User: I want to understand how a small helical binder can hold a surface that is mostly greasy β-strand but edged with charged and polar groups. Flat oily strands reward close-fitting nonpolar side chains, while the edge needs partners for its charges and hydrogen bonds. The target is a cupin from Bacteroidota, possibly one domain of a longer protein. Here are the two chains.

Target sequence: MIIKDILDQLTLSDRPVARVIRSSPQFKTLIIALKAGMVWPNHKATLPTILIVTEGSVVYKKGDRQVQLNKHDDYQIPVDIIHSLKAEEDSICILIQG

Starting binder, 73 residues: MSEEEILEIEVLAAAASYLAAKAVTLEEKRRAVRRRANSPEGREEARIFEEVVPRYGRTLRRVARYFRERFRQ

In silico complex, binder last:
């Protein structure tokens, strides 16, 4: 019940929760969860990342560009580009990095 | 959120991870799930997997293709 544990942790948190659920030399899979209004602040991905929105909606921001991603959407986050994510709703995303 | 929705996310995450790890096609993963559906738990997983594929088919194929191409090199 990994998702339930993440959501329980999110209930008590003032910031997004991230949990690595699978890891190997070739890739990682993470679950991230955010309450509406929470922001994953600006950072760079060091590996190519596929973001999958499974619940809610988030806005991907790169510089002045914004891309809204809704449930069932995916997005490929490029390496070494500064970006942030803002949750418009309570959201759960899967990230595949590798 | 409901237990069904939680299970859907967990099944999706497992499917995406499997495709990334094994560098196989979505169809190959689908067949593997069907072969393991010989217990109540396996049948429930297979049922949920079949519900996920139509919703995330493009995404899962993209994951599979990306990792197949990466591992070729």
């Amino acid at each position: 019940m990994i998702i339930k544990d993440i959501l329980d942790q999110l209930t008590l948190s003032d910031r997004p929760v991230a949990r690595v659920i699978r890891s190997s030399p070739q890739f990682k899979t993470l679950i991230i969860a955010l309450k509406a209004g929470m922001v994953w602040p600006n950072h760079k991905a060091t590996l190519p990342t596929i973001l999958i929105v499974t619940e809610g909606s988030v806005v991907y921001k790169k510089g002045d560009r914004q891309v809204q991603l809704n449930k069932h959407d995916d997005y490929q986050i490029p390496v070494d580009i500064i970006h942030s994510l803002k949750a418009e709703e309570d959201s759960i995303c899967i990230l595949i990095q590798g | 959120m409901s237990e069904e929705e939680i299970l859907e996310i967990e099944v999706l995450a497992a499917a995406a991870s499997y495709l990334a790890a094994k560098a196989v096609t979505l169809e190959e993963k689908r067949r593997a799930v069907r072969r393991r559906a010989n217990s109540p738990e396996g049948r429930e997983e297979a049922r949920i997997f079949e519900e996920v594929v139509p919703r995330y088919g493009r995404t899962l194929r993209r994951v599979a293709r990306y990792f197949r191409e990466r591992f070729r090199q």

Advisor: Cupins are built around a compact β-barrel, and the site here is largely strand. The target's Ile50, Ile52, Ile92, Ile94 and Ile96 form the oily ground, with Phe27 nearby. Around them sit Arg22, Glu55, His72 and Asp74, which are polar or charged. The binder lays two helices across this. Its helix 1 brings Ile6, Ile9, Leu12 and a run of small residues (Ala13, Ala16, Ser17, Ala20, Ala21), while its helix 3 brings Tyr56, Thr59, Arg62, Tyr66 and Phe67. The structures are modelled, and the effects on binding, however plausible, are only predictions.

User: Start with binder Ala16, in helix 1, which rests against the target's Ile96. If we introduced A16L, should we expect the binder to improve?

Advisor: No, expect a steep decline in predicted binding, so the starting design remains the running best. The model no longer places the binder reliably, so there are no new contacts to read. Leucine is much bulkier than alanine, and one inference is that this version of the interface has no room for it.

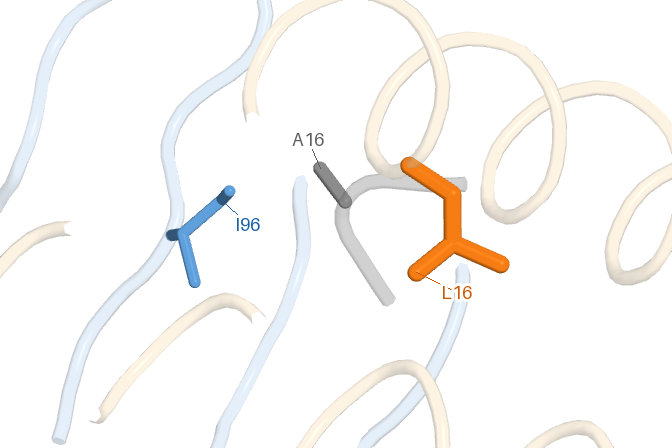
A16L in close-up, with the old alanine in gray, the new leucine in orange and the target's Ile96 in blue. The close-ups each come from a single predicted structure, whose polar contacts are dashed; the text goes by what most predictions agree on, which may be fewer bonds.

User: Now helix 3. Binder Tyr56 lies against the target's Ile52, Thr54 and His72. If Y56M were made, would binding to the target suffer?

Advisor: Yes, predicted binding would suffer badly, and the running best stays put. Met56 keeps only the His72 contact. Elsewhere, the side chain of binder Thr59 gains a hydrogen bond to the backbone of His72, while Ala16 loses Ile96. The likely reason is the loss of a broad aromatic ring that covered both the oily strand and the histidine.

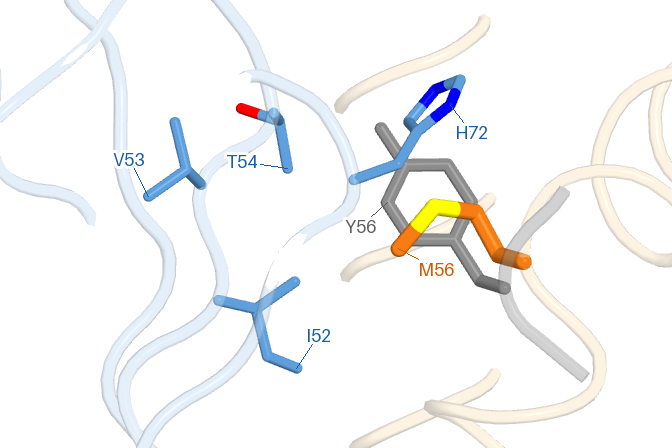
Y56M in close-up, with the target's Ile52, Val53, Thr54 and His72.

User: Binder Phe67, also in helix 3, touches the target's Phe27, Ile96 and Gly98. How does F67H look for binding?

Advisor: Unremarkable, with predicted binding about unchanged, so the variant isn't carried forward. His67 touches only Gly98, having let go of Phe27 and Ile96. On contacts alone one might expect a penalty, and they don't explain why none is predicted.

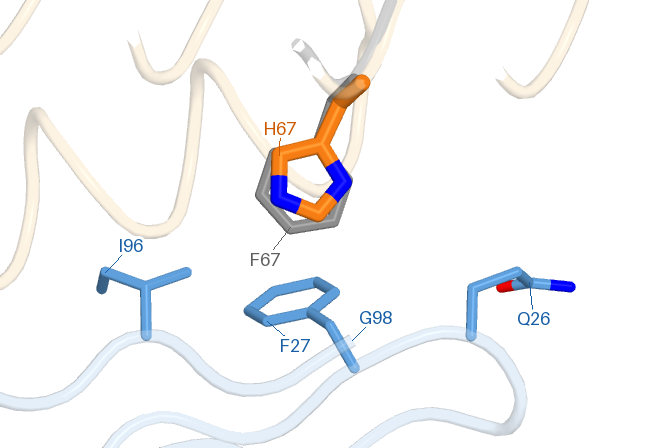
F67H in close-up, with the target's Gln26, Phe27, Ile96 and Gly98.

User: Binder Lys22 is in helix 1 but has no steady contact with the target. If we introduced K22S, should we expect the binder to improve?

Advisor: Yes, improvement is expected, and the design with K22S becomes the running best. Ser22 doesn't touch the target either, and Ala16 even loses its contact with Ile96. The contacts therefore give no reason for the predicted gain.

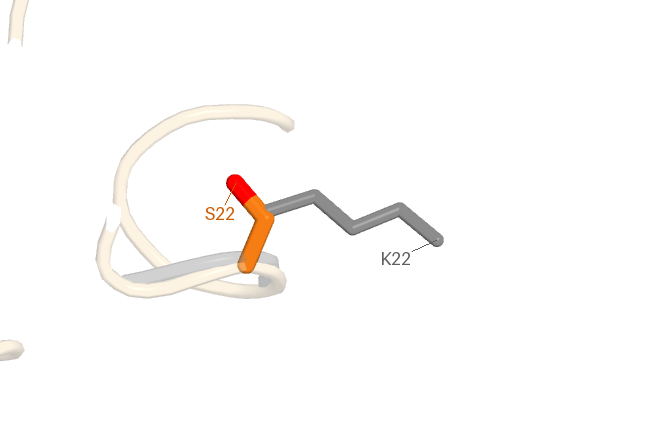
K22S in close-up, with no target residue near enough to be drawn.

User: Next to it, binder Ala21 sits against the target's Phe27. If A21S were made on that design, would binding to the target suffer?

Advisor: Yes, binding is predicted to suffer, and the running best is unchanged. Ser21 still touches Phe27, so the contact survives but its character changes. A plausible reason is that a polar hydroxyl is a poorer neighbor for an aromatic ring than a plain methyl group.

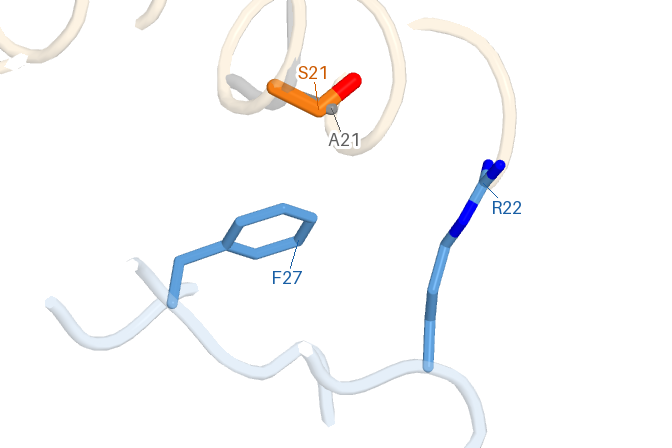
A21S in close-up, with the target's Arg22 and Phe27.

User: Binder Ser17, one turn earlier in helix 1, touches the target's Arg22 and Phe27 and hydrogen-bonds to Thr29. How does S17I look for binding?

Advisor: Poor; predicted binding deteriorates sharply, and the running best stands. Ile17 reaches Ile21, Arg22, Phe27 and Thr29, so it touches more of the target, but the hydrogen bond to Thr29 is gone. Binder Ala13 also loses Ile94. The inference is that extra greasy contact doesn't repay the lost polar partner here.

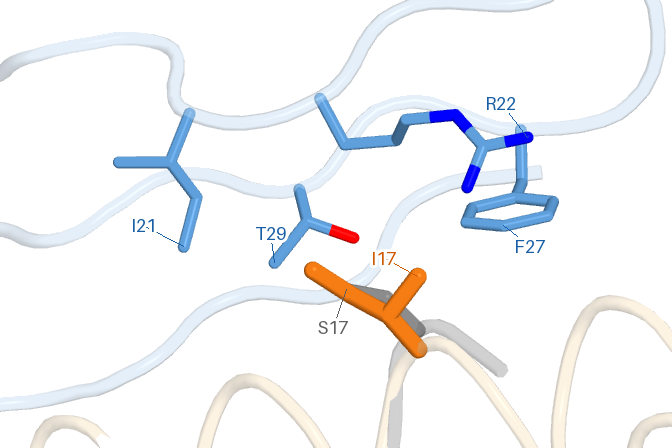
S17I in close-up, with the target's Ile21, Arg22, Phe27 and Thr29.

User: Binder Ala23 lies in the loop after helix 1 and has no steady contact with the target. If we introduced A23G, should we expect the binder to improve?

Advisor: No, expect no meaningful change in predicted binding, and the running best is kept. Gly23 is as far from the interface as the alanine was. With nothing at the interface altered, a flat result is unsurprising.

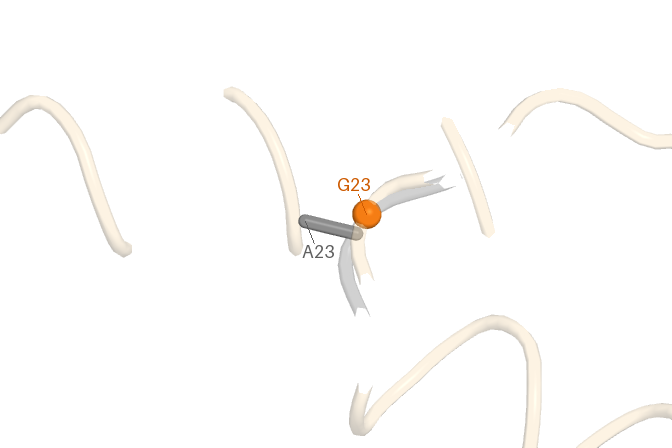
A23G in close-up, with no target residue near enough to be drawn.

User: Consider three substitutions together: A21S, K29L and R55K. Ala21 touches the target's Phe27, Lys29 in helix 2 touches nothing on the target, and Arg55 in helix 3 lies against His72. If they were made, would binding to the target suffer?

Advisor: No, binding is predicted to improve, and this triple variant becomes the running best. Ser21 still meets Phe27, Leu29 remains clear of the target, and Lys55 still meets His72 while keeping the positive charge. Ala16 regains Ile96. A21S alone was predicted to hurt, so the gain depends on its companions, but nothing here separates K29L from R55K.

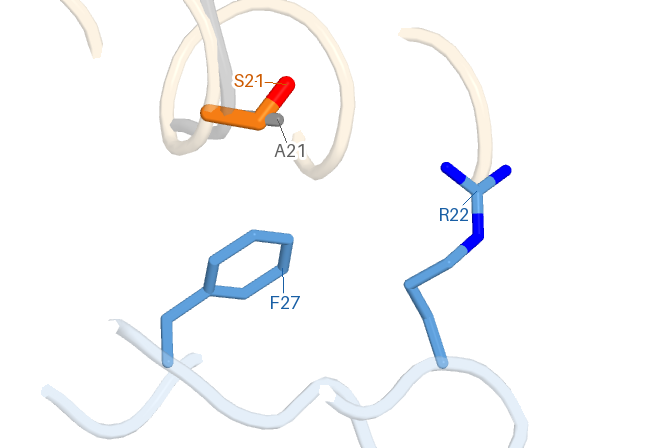
A21S, one of the three substitutions, in close-up with the target's Arg22 and Phe27.

User: Binder Ala20, in helix 1, also rests on the target's Phe27. How does A20L look for binding?

Advisor: Poor; binding is predicted to deteriorate, so the running best holds. Leu20 keeps Phe27 and adds Ile96, but Ala16 gives up its own contact with Ile96. Perhaps the larger side chain crowds a place that suits a small one.

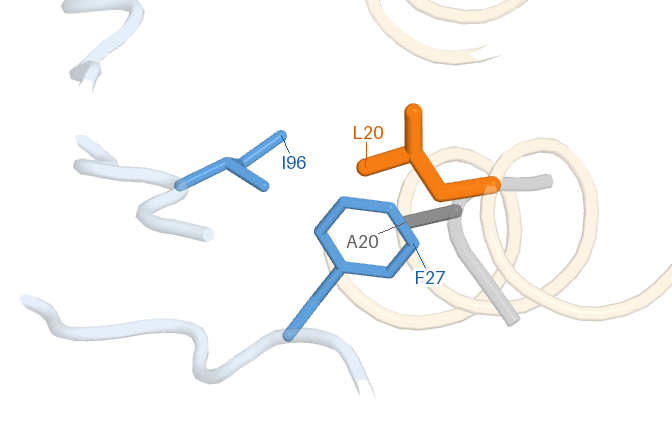
A20L in close-up, with the target's Phe27 and Ile96.

User: Near the start of helix 1, binder Glu10 touches the target's Met1 and Ile3, and its side chain hydrogen-bonds to the backbone of Ile2 and Ile3. If we introduced E10L, should we expect the binder to improve?

Advisor: No, expect no meaningful change by prediction, and the running best stays as it is. Leu10 touches only Ile3 and has no hydrogen bonds to offer. Binder Glu5 also comes near the target's Glu55, a pairing of like charges. One inference is that a greasy side chain suits these nonpolar neighbors well enough to offset what is lost.

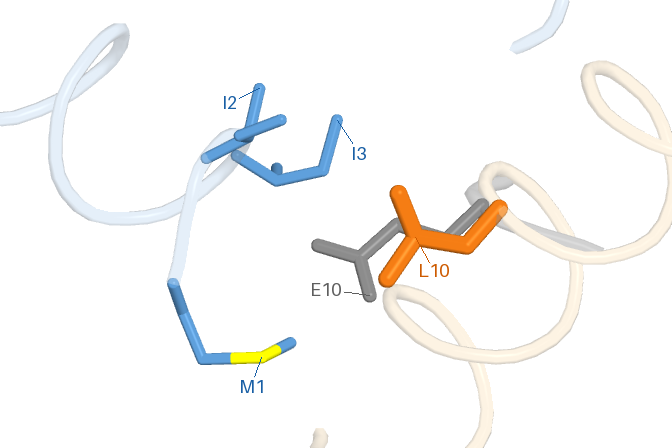
E10L in close-up, with the target's Met1, Ile2 and Ile3.

User: Here is another set of three: E3R, I9L and F67V. In the binder, Glu3 only grazes the target's Met1, Ile9 touches Ile3, Thr54 and Ile92, and Phe67 touches Phe27, Ile96 and Gly98. If they were made, would binding to the target suffer?

Advisor: Yes, binding is predicted to suffer, and the running best is retained. Arg3 has no steady contact, Leu9 keeps all three of its neighbors, and Val67 is left with Phe27 alone. Around them, Ser21 gains a hydrogen bond to Arg22, but Ala13 loses Ile94, Ala16 loses Ile96 and Ser17 loses Phe27. The smaller side chain at 67 may contribute, though the three substitutions can't be judged separately.

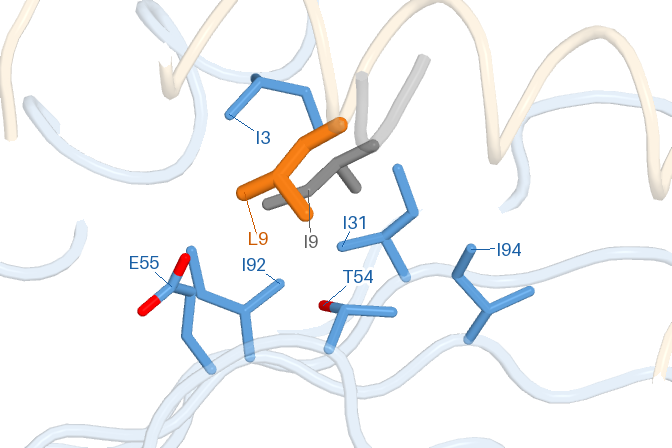
I9L, one of the three substitutions, in close-up with the target's Ile3, Ile31, Thr54, Glu55, Ile92 and Ile94.

User: Return to binder Tyr56, which in the running best still covers the target's Ile52, Thr54 and His72. How does Y56M look for binding against this newer background?

Advisor: Poor; predicted binding deteriorates, and the running best is untouched. As before, Met56 holds only His72. Tyr66 loses its hydrogen bond to the backbone of Gly98, and Phe67 trades Phe27 for Gln97. The same inference fits both backgrounds: methionine doesn't replace the coverage of the aromatic ring.

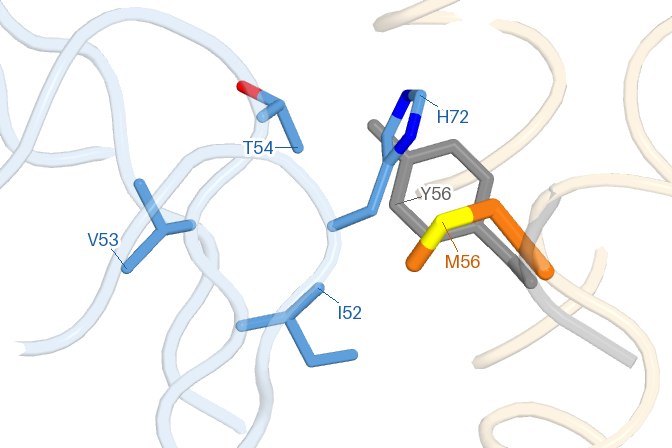
Y56M on the newer background, in close-up with the target's Ile52, Val53, Thr54 and His72.

User: Binder Tyr66, farther along helix 3, touches the target's Pro48, and its side chain hydrogen-bonds to the backbone of Gly98. If we introduced Y66L, should we expect the binder to improve?

Advisor: No, expect no meaningful change in predicted binding, and the running best remains. Leu66 gives up the hydrogen bond and settles against Ile50 and Gln76. Ala16 loses Ile96, while Ala20 and Phe67 both lose Phe27. New greasy contact with Ile50 may make up for some of this, but the contacts don't fully account for a level result.

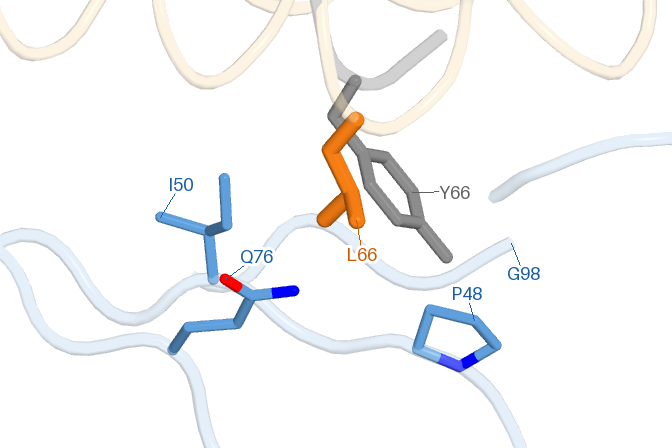
Y66L in close-up, with the target's Pro48, Ile50, Gln76 and Gly98.

User: Go back to binder Ala16, which touches the target's Ile96 in the running best. If A16L were made on this background, would binding to the target suffer?

Advisor: No, binding is predicted to improve, and the design with A16L becomes the running best. Leu16 touches both Ile94 and Ile96. Ala13 loses Ile94 and Val63 loses Ile50, while Tyr66 swaps Pro48 for Gly98. A larger nonpolar side chain plausibly covers more of the oily strands. The same substitution looked very poor in the starting design, so its value depends on the background, and the contacts don't show which earlier change made the difference.

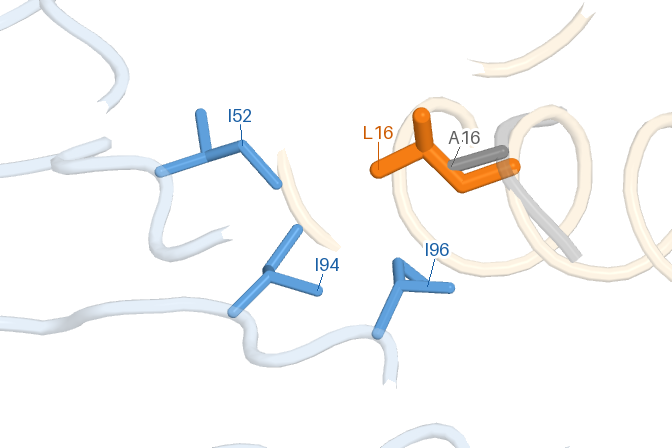
A16L on the newer background, in close-up with the target's Ile52, Ile94 and Ile96.

User: Binder Thr59, in the middle of helix 3, touches the target's Ile52 and Asp74 and hydrogen-bonds to Asp74. How does T59H look for binding?

Advisor: Poor; predicted binding deteriorates, so the running best stays. His59 actually gains contacts: it keeps Ile52 and the hydrogen bond to Asp74, touches His72, and adds a side-chain hydrogen bond to that residue's backbone. Binder Lys55 loses His72. The contact count favors histidine, so the cause is unclear, though its bulk may fit poorly.

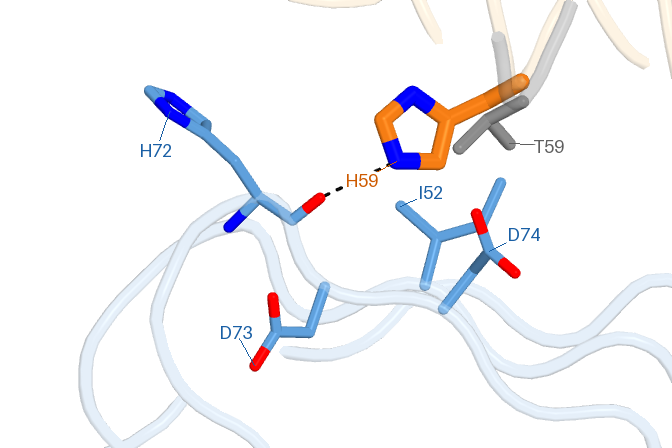
T59H in close-up, with the target's Ile52, His72, Asp73 and Asp74.

User: Take the same threonine, with the same contacts, and a smaller polar replacement. If we introduced T59N, should we expect the binder to improve?

Advisor: No, expect no meaningful change by prediction, and the variant isn't adopted. Asn59 touches Ile52, keeps the hydrogen bond to Asp74 and adds one from its side chain to the backbone of His72. Lys55 again loses His72, so that loss alone needn't be costly. Asparagine is closer to threonine in size than histidine is, which fits the idea that position 59 prefers a compact polar side chain.

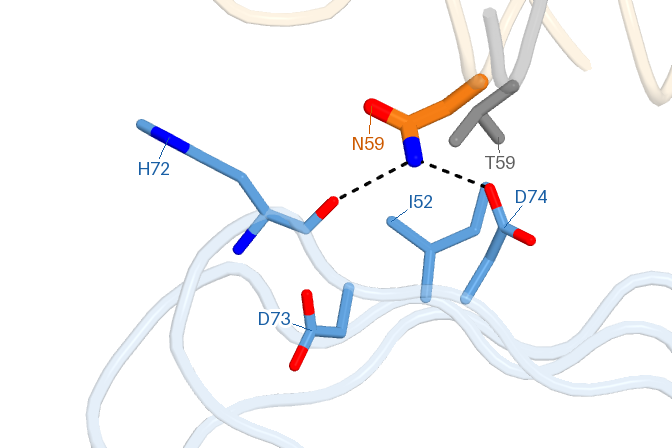
T59N in close-up, with the target's Ile52, His72, Asp73 and Asp74.

User: Which design comes out on top, and how does it differ from the start?

Advisor: The best is the running best that T59H and T59N were compared with. It carries A16L, A21S, K22S, K29L and R55K, and its predicted binding is far better than that of the starting design.

Final binder: MSEEEILEIEVLAAALSYLASSAVTLEELRRAVRRRANSPEGREEARIFEEVVPKYGRTLRRVARYFRERFRQ

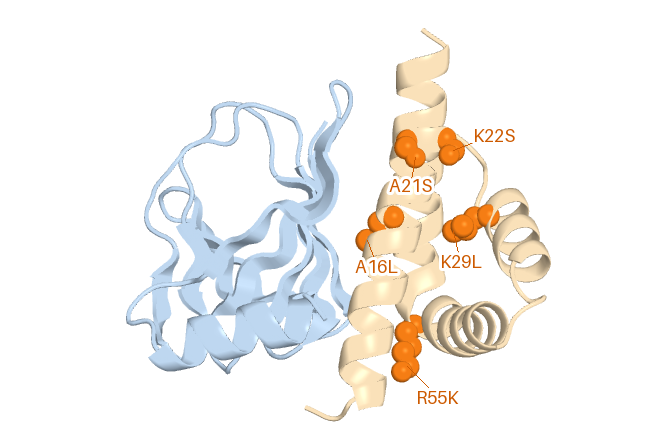
The whole final complex, with the target in pale blue, the binder in pale orange and the side chains that differ from the start as orange spheres.

User: So what does this target want from a binder?

Advisor: The predictions favor a greasy center with well-matched polar contacts around it. In helix 1, Ile6, Ile9 and Leu12 lie over the target's nonpolar residues, and Leu16 adds cover on Ile94 and Ile96, though leucine at 16 is favored only in the later background. Beside Phe27, small residues do best: position 17 favors serine, which keeps its hydrogen bond to Thr29, and position 20 favors alanine over leucine. Serine at 21 is supported only in company with K29L and R55K.

In helix 3, position 56 has the clearest preference, for tyrosine over methionine in both backgrounds. Position 59 favors a compact polar side chain that can hydrogen-bond to Asp74, with threonine and asparagine about level. Arg62 forms a salt bridge with Asp74, a sensible charge match that no variant tests. A positive charge at 55 suits the spot beside His72, but lysine's advantage over arginine isn't isolated.

Some positions look forgiving. Leucine is predicted to do about as well as glutamate at 10 and as tyrosine at 66. Histidine matches phenylalanine at 67, while valine there appears only within a losing trio, so that preference stays open. Away from the interface, K22S helps for reasons the contacts don't reveal.

What the predictions advise against is adding bulk beside Phe27, giving up the Thr29 hydrogen bond for greasy contact, or removing the aromatic ring at 56. They also caution against counting contacts as a measure of quality, since S17I, A20L and T59H all reach additional target residues and all are predicted to bind worse.